The target was a cystatin domain-containing protein.

Target sequence: MAGGWNLKEISSKLPEDVEKGFKEVTQHLVGASYEPVLYAGSQVVAGFNYMIICKQILSDKDATEHLVKLVINVFNEKWSIVDIDEIV

Starting antibody Fv, numbered sequentially along each chain: VH: EVQLVESGGGLVKPGGSLRLSCAASGFTFFFYIMHWVRQAPGKGLEWVSSINGLYGKIYYADSVKGRFTISRDNSGNSLFLQMNSLRVEDTAVYYCARSRIFDTEYSLSRNSFNWGQGTLVTVSS VL: QSVLTQTPSASGTPGQRVTISCSGSRSNIGAGFVYWFQQFPGAAPQLLIYRNNERASGVPARFSGSKSDTSASLAISGLRSEDEAHYYCAAYDDSSNSLVFGGGTKVTVL

Backbone model:
């Protein structure tokens, strides 16, 4: 059962444990790099969800950039991607 | 708007080859799973192959494995299907389709699955 | 030979409610989300329902989807002649990493 989003700690810098999880889930993605821009908050679920706004830089000729919303989860010390959406 | 336009269908003899293309526009191609789905005349929909741009994963139906090759050109917003060793039972309209990799309550998008108009492949002597 | 099992046909008179069933397994409908597609003769399929019960843009409220365990259902309330079409359910299958379809249901408006 999901709780509400906790937005009280919005920051330009990821919490240390969230940063570790972010690197873990993004290291296996292909065709782009991801740079965190904003830590938006957390949500209690089975474990925790974290919402992160990222700059995505594609590995194409023009290094095309997008702003994306990334939601990641940690449960039993395992990190995974729940959602990734293009904002712009 | 999302547009998917297939091309490359035609008449070919058994054992021949065709290469299908799908030109995509109106969305960031990289983020989506691309599919080929076919429909034989008077029959239902049959999944053929998928390619996941985010993780780079490729999957094939058992009926086409080893004969068909899916590929994508992200810079050119194009999906391809190389069809070799064609058989009469491969006769179908071939649709290009896209779906979201993640289609959850967290998703911002209102449309999660889109189809092209299809291209006809006829395999006949 | 479809992975998902659909009723092959359904019919009703205008104004009636028609329900289409779609039966799957734990690895597909039980593990994820159900799509429904509408296909008119000679045309490509179109998205009708996603995420089990969400209507695609422009889809009338008389179409509704539901999911329970490993089965899904599409209901058409207030049936109209323009609803005469083939309807397909689909889902991802986690065990085969594939998109799987039902065999389709032909809806006839009497």
């Amino acid at each position: 059962m999901a709780g509400g989003w906790n937005l009280k700690e919005i920051s330009s810098k990821l919490p240390e444990d969230v940063e570790k999880g972010f690197k873990e889930v993004t290291q296996h993605l292909v065709g782009a790099s991801y740079e965190p821009v904003l830590y938006a908050g957390s949500q209690v679920v089975a474990g925790f969800n974290y919402m992160i706004i990222c700059k995505q830089i594609l590995s194409d000729k023009d290094a095309t950039e997008h702003l994306v919303k990334l939601v990641i989860n940690v449960f039993n010390e395992k990190w995974s991607i729940v959602d990734i959406d293009e904002i712009v | 708007e999302v547009q998917l336009v297939e091309s490359g269908g035609g008449l070919v003899k058994p054992g021949g080859s065709l290469r299908l293309s799908c030109a995509a526009s109106g969305f960031t191609f990289f983020f989506y799973i691309m599919h080929w789905v076919r429909q034989a005349p008077g029959k239902g929909l049959e999944w053929v192959s998928s390619i996941n741009g985010l993780y780079g994963k490729i999957y094939y139906a058992d009926s086409v494995k080893g004969r068909f090759t899916i590929s994508r050109d992200n810079s050119g917003n194009s999906l391809f299907l190389q069809m070799n060793s064609l058989r009469v039972e491969d006769t179908a309209v071939y649709y290009c389709a896209r779906s979201r990799i993640f289609d959850t309550e967290y998703s911002l998008s209102r449309n999660s699955f889109n189809w092209g108009q299809g291209t006809l492949v006829t395999v006949s002597s | 030979q479809s992975v998902l099992t659909q009723t092959p046909s359904a019919s009703g008179t205008p104004g009636q409610r028609v329900t289409i069933s779609c039966s799957g397994s734990r690895s597909n409908i039980g593990a994820g989300f159900v799509y429904w597609f509408q296909q008119f003769p000679g045309a490509a399929p179109q998205l009708l329902i996603y995420r089990n019960n969400e209507r695609a843009s422009g889809v009338p409220a008389r179409f509704s989807g539901s999911k329970s365990d490993t089965s899904a259902s599409l209901a058409i309330s207030g049936l109209r002649s323009e609803d005469e079409a083939h309807y397909y359910c689909a889902a991802y299958d986690d065990s085969s990493n594939s998109l799987v379809f039902g065999g389709g249901t032909k809806v006839t408006v009497l």

All structures and binding outcomes described here came from computational prediction, not measurement.

## Mutant 1: VH Phe30Leu

Judged against the starting design, the first reference, the Phe30Leu mutant's predicted hold was about the same. In CDR-H1, phenylalanine had covered target Gly31, Ala32, Gln56 and Leu58. Leucine kept only Gly31 and Leu58, suggesting that a smaller hydrophobic group sufficed. Phe30 stayed.

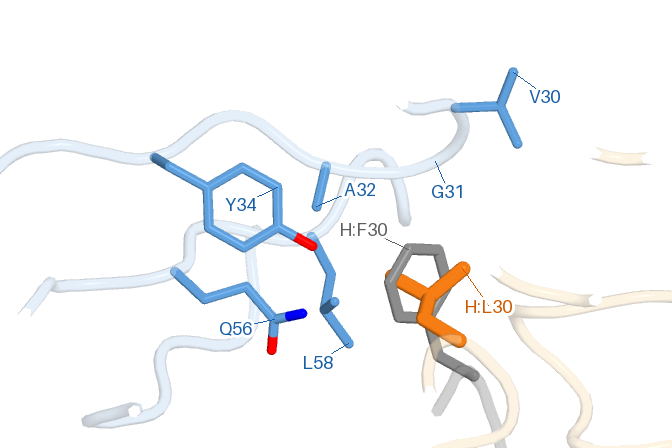
VH Phe30Leu near target Gly31, Ala32, Gln56 and Leu58, with the old side chain gray, the new one orange and target residues blue. Each close-up shows one of several predicted models, with close polar atoms joined by dashes; the description keeps to bonds found in a majority of the models.

## Mutant 2: VH Leu54Met

In our computational screen, Leu54Met was predicted to strengthen binding. This CDR-H2 residue kept its backbone hydrogen bond with target Val30, while its packing shifted from target Leu29 to Ile84. Methionine's longer, flexible side chain probably reached hydrophobic surface that leucine could not. VH Tyr55 also gained contact with target His28, although VH Arg100 lost its salt bridge to target Asp83. This mutant became the reference.

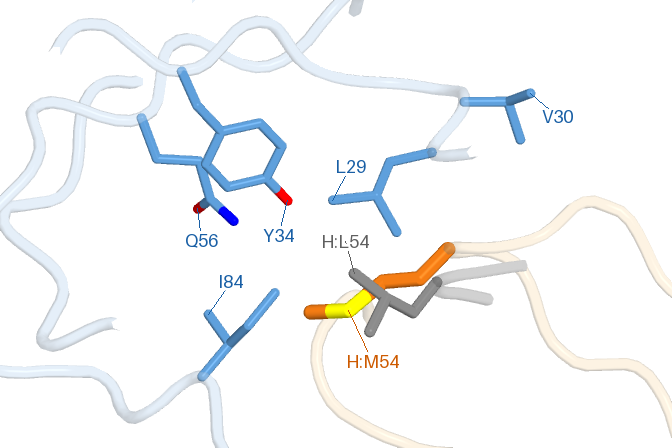
VH Leu54Met near target Leu29, Val30 and Ile84.

## Mutant 3: VH Ser107Glu

Ser107Glu fell far short of the reference in predicted binding. The CDR-H3 serine had hydrogen-bonded to target Asp83, whereas the mutant could not be placed reliably. A larger, negatively charged side chain beside that aspartate plausibly brought both crowding and repulsion.

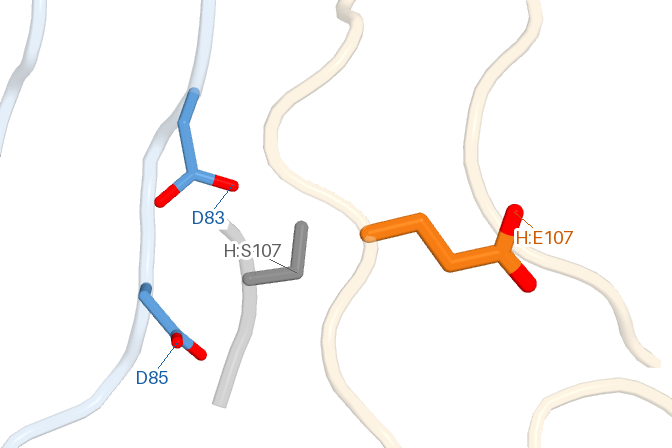
VH Ser107Glu, laid onto the reference pose, near target Asp83 and Asp85.

## Mutant 4: VH Ile58Thr

The Ile58Thr mutant's modelled hold was neither clearly firmer nor looser than the reference's. Neither residue made a consistent target contact from this CDR-H2 position, which probably explained the tolerance for a smaller, polar side chain. The change was not kept.

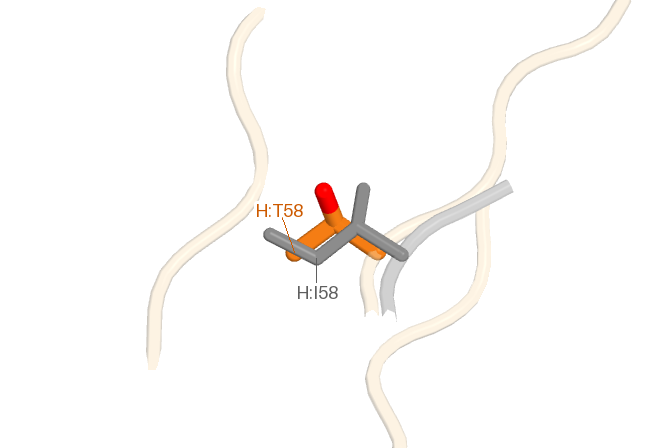
VH Ile58Thr, with no target residue close enough to draw.

## Mutant 5: VH Met54Ala

Met54Ala was predicted to weaken binding greatly, and no dependable pose emerged. Methionine had bonded to the backbone of target Val30 and rested against target Ile84. Alanine could in principle make the same backbone bond, so the missing side-chain bulk was the likelier cause.

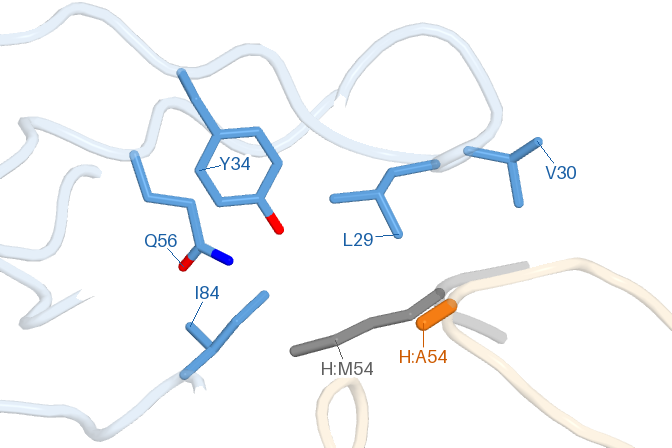
VH Met54Ala near target Leu29, Val30 and Ile84.

## Mutant 6: VH Leu108Tyr

In the predictions, Leu108Tyr underperformed the reference by a wide margin. The CDR-H3 leucine had lain against target Asp85 and made a backbone hydrogen bond to it. The bulkier aromatic ring may not have fitted there, but the mutant's pose was too uncertain to tell.

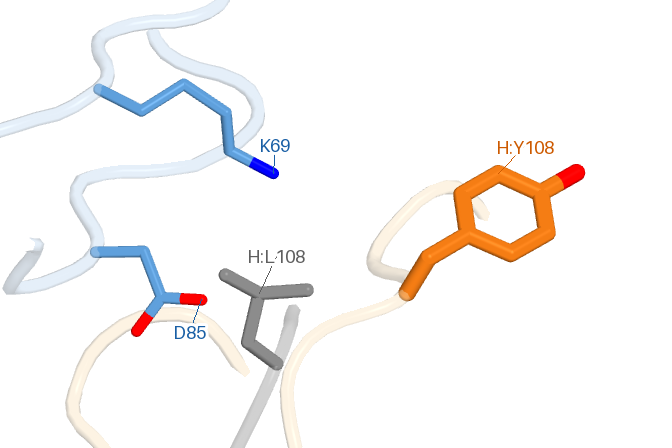
VH Leu108Tyr, laid onto the reference pose, near target Lys69 and Asp85.

## Mutant 7: VH Gly53Leu and Arg100Lys

With Gly53Leu and Arg100Lys together, the predicted hold was firmer than the reference's. In CDR-H2, Leu53 only grazed target Val30, as glycine had. In CDR-H3, Lys100 preserved the positive charge and the salt bridge to target Asp85, but lost arginine's hydrogen bond to the backbone of target Ile84. VH Met54 gained contact with target Leu29. Neither change was tested alone, so neither could take the credit. Both entered the new reference.

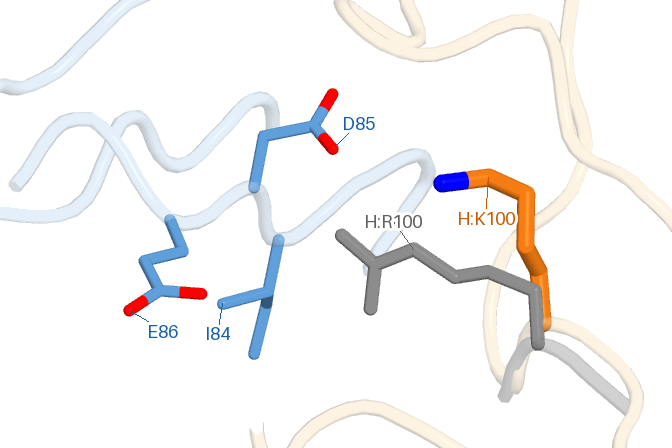
VH Arg100Lys near target Ile84, Asp85 and Glu86.

## Mutant 8: VH Met54Leu

The reversion Met54Leu was predicted to weaken binding. Leucine retained the contact with target Leu29 and the backbone bond to target Val30, but no longer reached target Ile84. This supported the inference that methionine's reach mattered, and Met54 stayed.

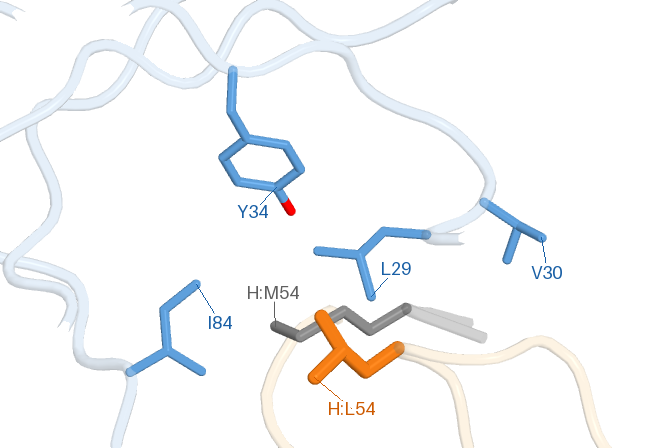
VH Met54Leu near target Leu29, Val30 and Ile84.

## Mutant 9: VH Ser107Leu

Ser107Leu stood far below the reference in computed binding. Leucine replaced the hydrogen bond to target Asp83 with nonpolar contact, probably a poor exchange beside a carboxylate. The salt bridge from VH Lys100 to target Asp85 also disappeared, as did the hydrogen bond from VH Tyr106 to target Gln43.

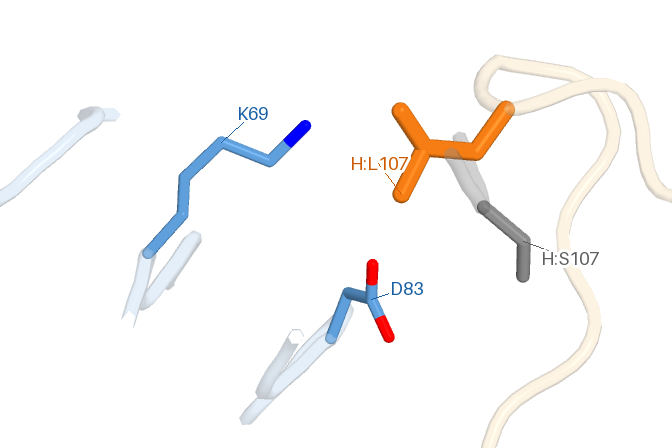
VH Ser107Leu near target Lys69 and Asp83, with the reference binder laid onto the new pose.

## Mutant 10: VH Phe31Ile

Against the reference, the Phe31Ile mutant's predicted hold was roughly equal. The CDR-H1 ring had touched target Gln56, His66, Val68 and Glu86, while isoleucine met target Ile84 and Asp85 instead. Nearby VH Thr28 gained a hydrogen bond to target Gln56. The new contacts apparently offset those lost, and Phe31 was retained.

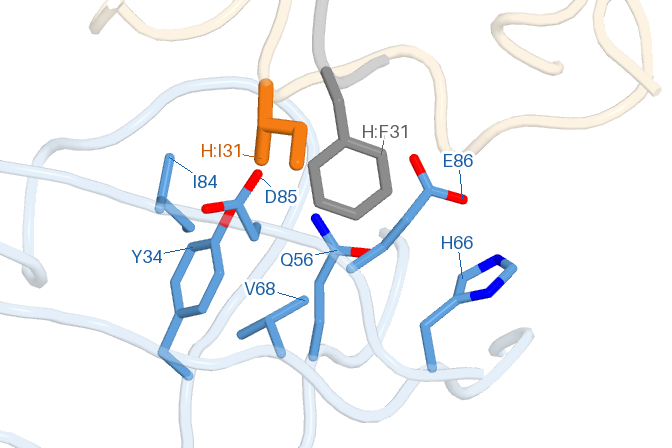
VH Phe31Ile near target Gln56, His66, Val68, Ile84, Asp85 and Glu86.

## Mutant 11: VH Thr104Leu and Leu108Tyr

In our screen, Thr104Leu with Leu108Tyr was predicted to weaken binding sharply. Within CDR-H3, Leu104 settled against target Val82, which threonine had only brushed, but Tyr108 lost leucine's contacts with target Asp85 and found no steady replacement. VH Tyr106 lost hydrogen bonds to target Gln43 and Asn49. Leu108Tyr was the likelier cause, given its earlier result alone, while the effect of Thr104Leu remained unresolved.

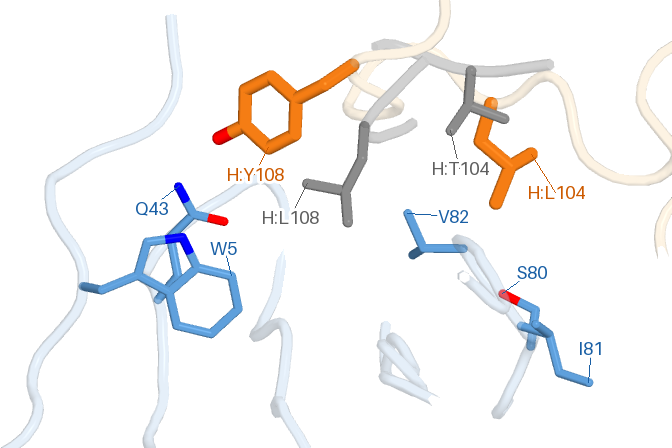
VH Thr104Leu and Leu108Tyr with target Trp5, Gln43 and Val82, the reference binder laid onto the new pose.

## Mutant 12: VH Gly56Asn

Gly56Asn underperformed the reference in predicted binding. Asparagine made fuller contact with target Val30 than glycine had, so the contacts did not explain the loss. CDR-H2 may have depended on glycine's backbone freedom.

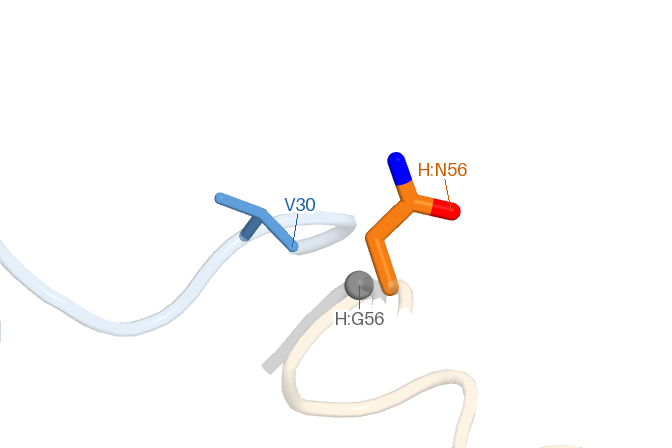
VH Gly56Asn beside target Val30.

## Mutant 13: VH Ser107Val

The Ser107Val mutant's modelled hold was far looser than the reference's. Valine touched target Asp83 without hydrogen-bonding to it, and VH Tyr106 lost contact with target Trp5 and Gln43. Glutamate, leucine and valine all added bulk and removed the hydroxyl, so either effect could have underlain their shared outcome.

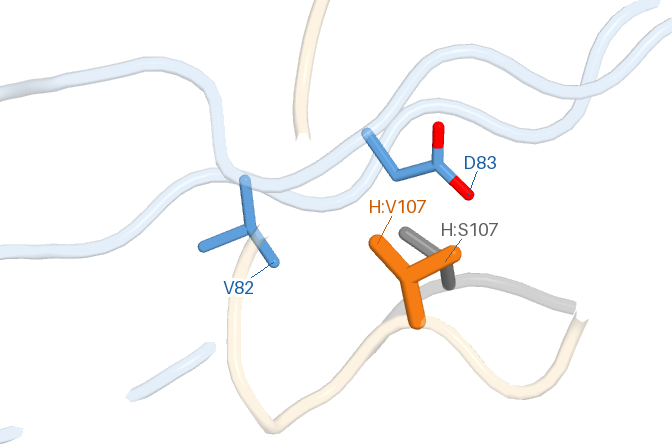
VH Ser107Val near target Val82 and Asp83, with the reference binder laid onto the new pose.

## Mutant 14: VH Phe29Met

Phe29Met was predicted to strengthen binding. Neither side chain contacted the target consistently, so the effect was presumably indirect, perhaps through the packing beneath CDR-H1. VH Met54 gained a second backbone hydrogen bond, to target Gly31, and VH Tyr55 regained contact with target His28. Losses included the contact between VH Met54 and target Leu29 and the salt bridge between VH Lys100 and target Asp85. This mutant became the reference.

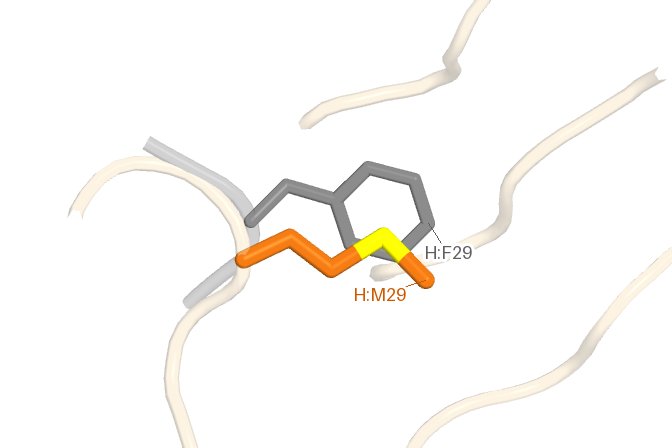
VH Phe29Met, with no target residue close enough to draw.

## Mutant 15: VH Tyr55Asn

Tyr55Asn trailed far behind the reference in the predictions. The CDR-H2 ring had lain against target His28 and Leu29, whereas asparagine merely skimmed target Val30. VH Met54 also lost its bond to target Gly31. A short, polar amide probably could not replace the ring's broad packing surface.

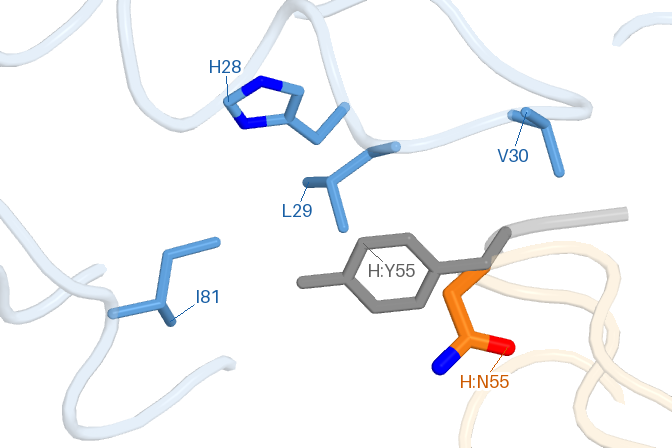
VH Tyr55Asn near target His28, Leu29 and Val30.

## Mutant 16: VH Asn111Ser

Judged against the reference, the Asn111Ser mutant's predicted hold was essentially unchanged. Neither polar residue engaged the target steadily from this CDR-H3 position, and Asn111 stayed.

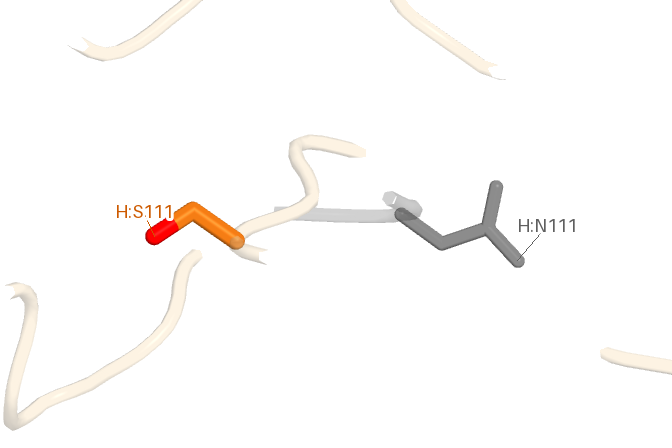
VH Asn111Ser, with the reference binder laid onto the new pose and no target residue close enough to draw.

## The final design and what the target favored

Mutant 14 was the best design overall, with a confidently modelled interface and far better predicted binding than the start. It carried VH Phe29Met, Gly53Leu, Leu54Met and Arg100Lys, with VL unchanged.

Final sequence: VH: EVQLVESGGGLVKPGGSLRLSCAASGFTMFFYIMHWVRQAPGKGLEWVSSINLMYGKIYYADSVKGRFTISRDNSGNSLFLQMNSLRVEDTAVYYCARSKIFDTEYSLSRNSFNWGQGTLVTVSS VL: QSVLTQTPSASGTPGQRVTISCSGSRSNIGAGFVYWFQQFPGAAPQLLIYRNNERASGVPARFSGSKSDTSASLAISGLRSEDEAHYYCAAYDDSSNSLVFGGGTKVTVL

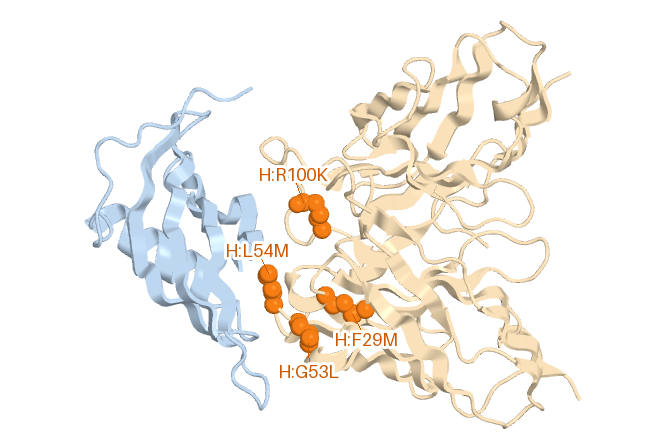
The final complex, with the target pale blue, the binder pale orange and side chains that differ from the start as orange spheres.

The predictions favored a largely hydrophobic VH surface set against the target's strands and its His28 to Gly31 loop. In CDR-H2, they favored a long, flexible methionine at 54, reaching target Ile84 while pairing with the backbone of target Val30 and Gly31. They also preferred an aromatic ring at VH 55 and glycine at VH 56.

In CDR-H1, Phe30 and Phe31 covered the patch around target Gln56, and each tolerated the aliphatic replacement tried. VH Thr28 hydrogen-bonded to target Glu86, and VH Met29 seemed to help indirectly.

In CDR-H3, Phe102 lay against target Ile81, Asp83 and Ile84, and VH Tyr106 against target Val45 and Val82, though neither ring was ever varied. Near the acidic target Asp83 and Asp85, the predictions favored a small hydroxyl side chain at VH 107 and leucine over tyrosine at VH 108. Those preferences came from earlier references, and neither residue was among the final model's main contacts.

The changes to avoid, according to the predictions, were shortening VH Met54, replacing VH Tyr55 or Gly56 with asparagine, putting acidic or larger nonpolar groups at VH 107, and introducing tyrosine at VH 108.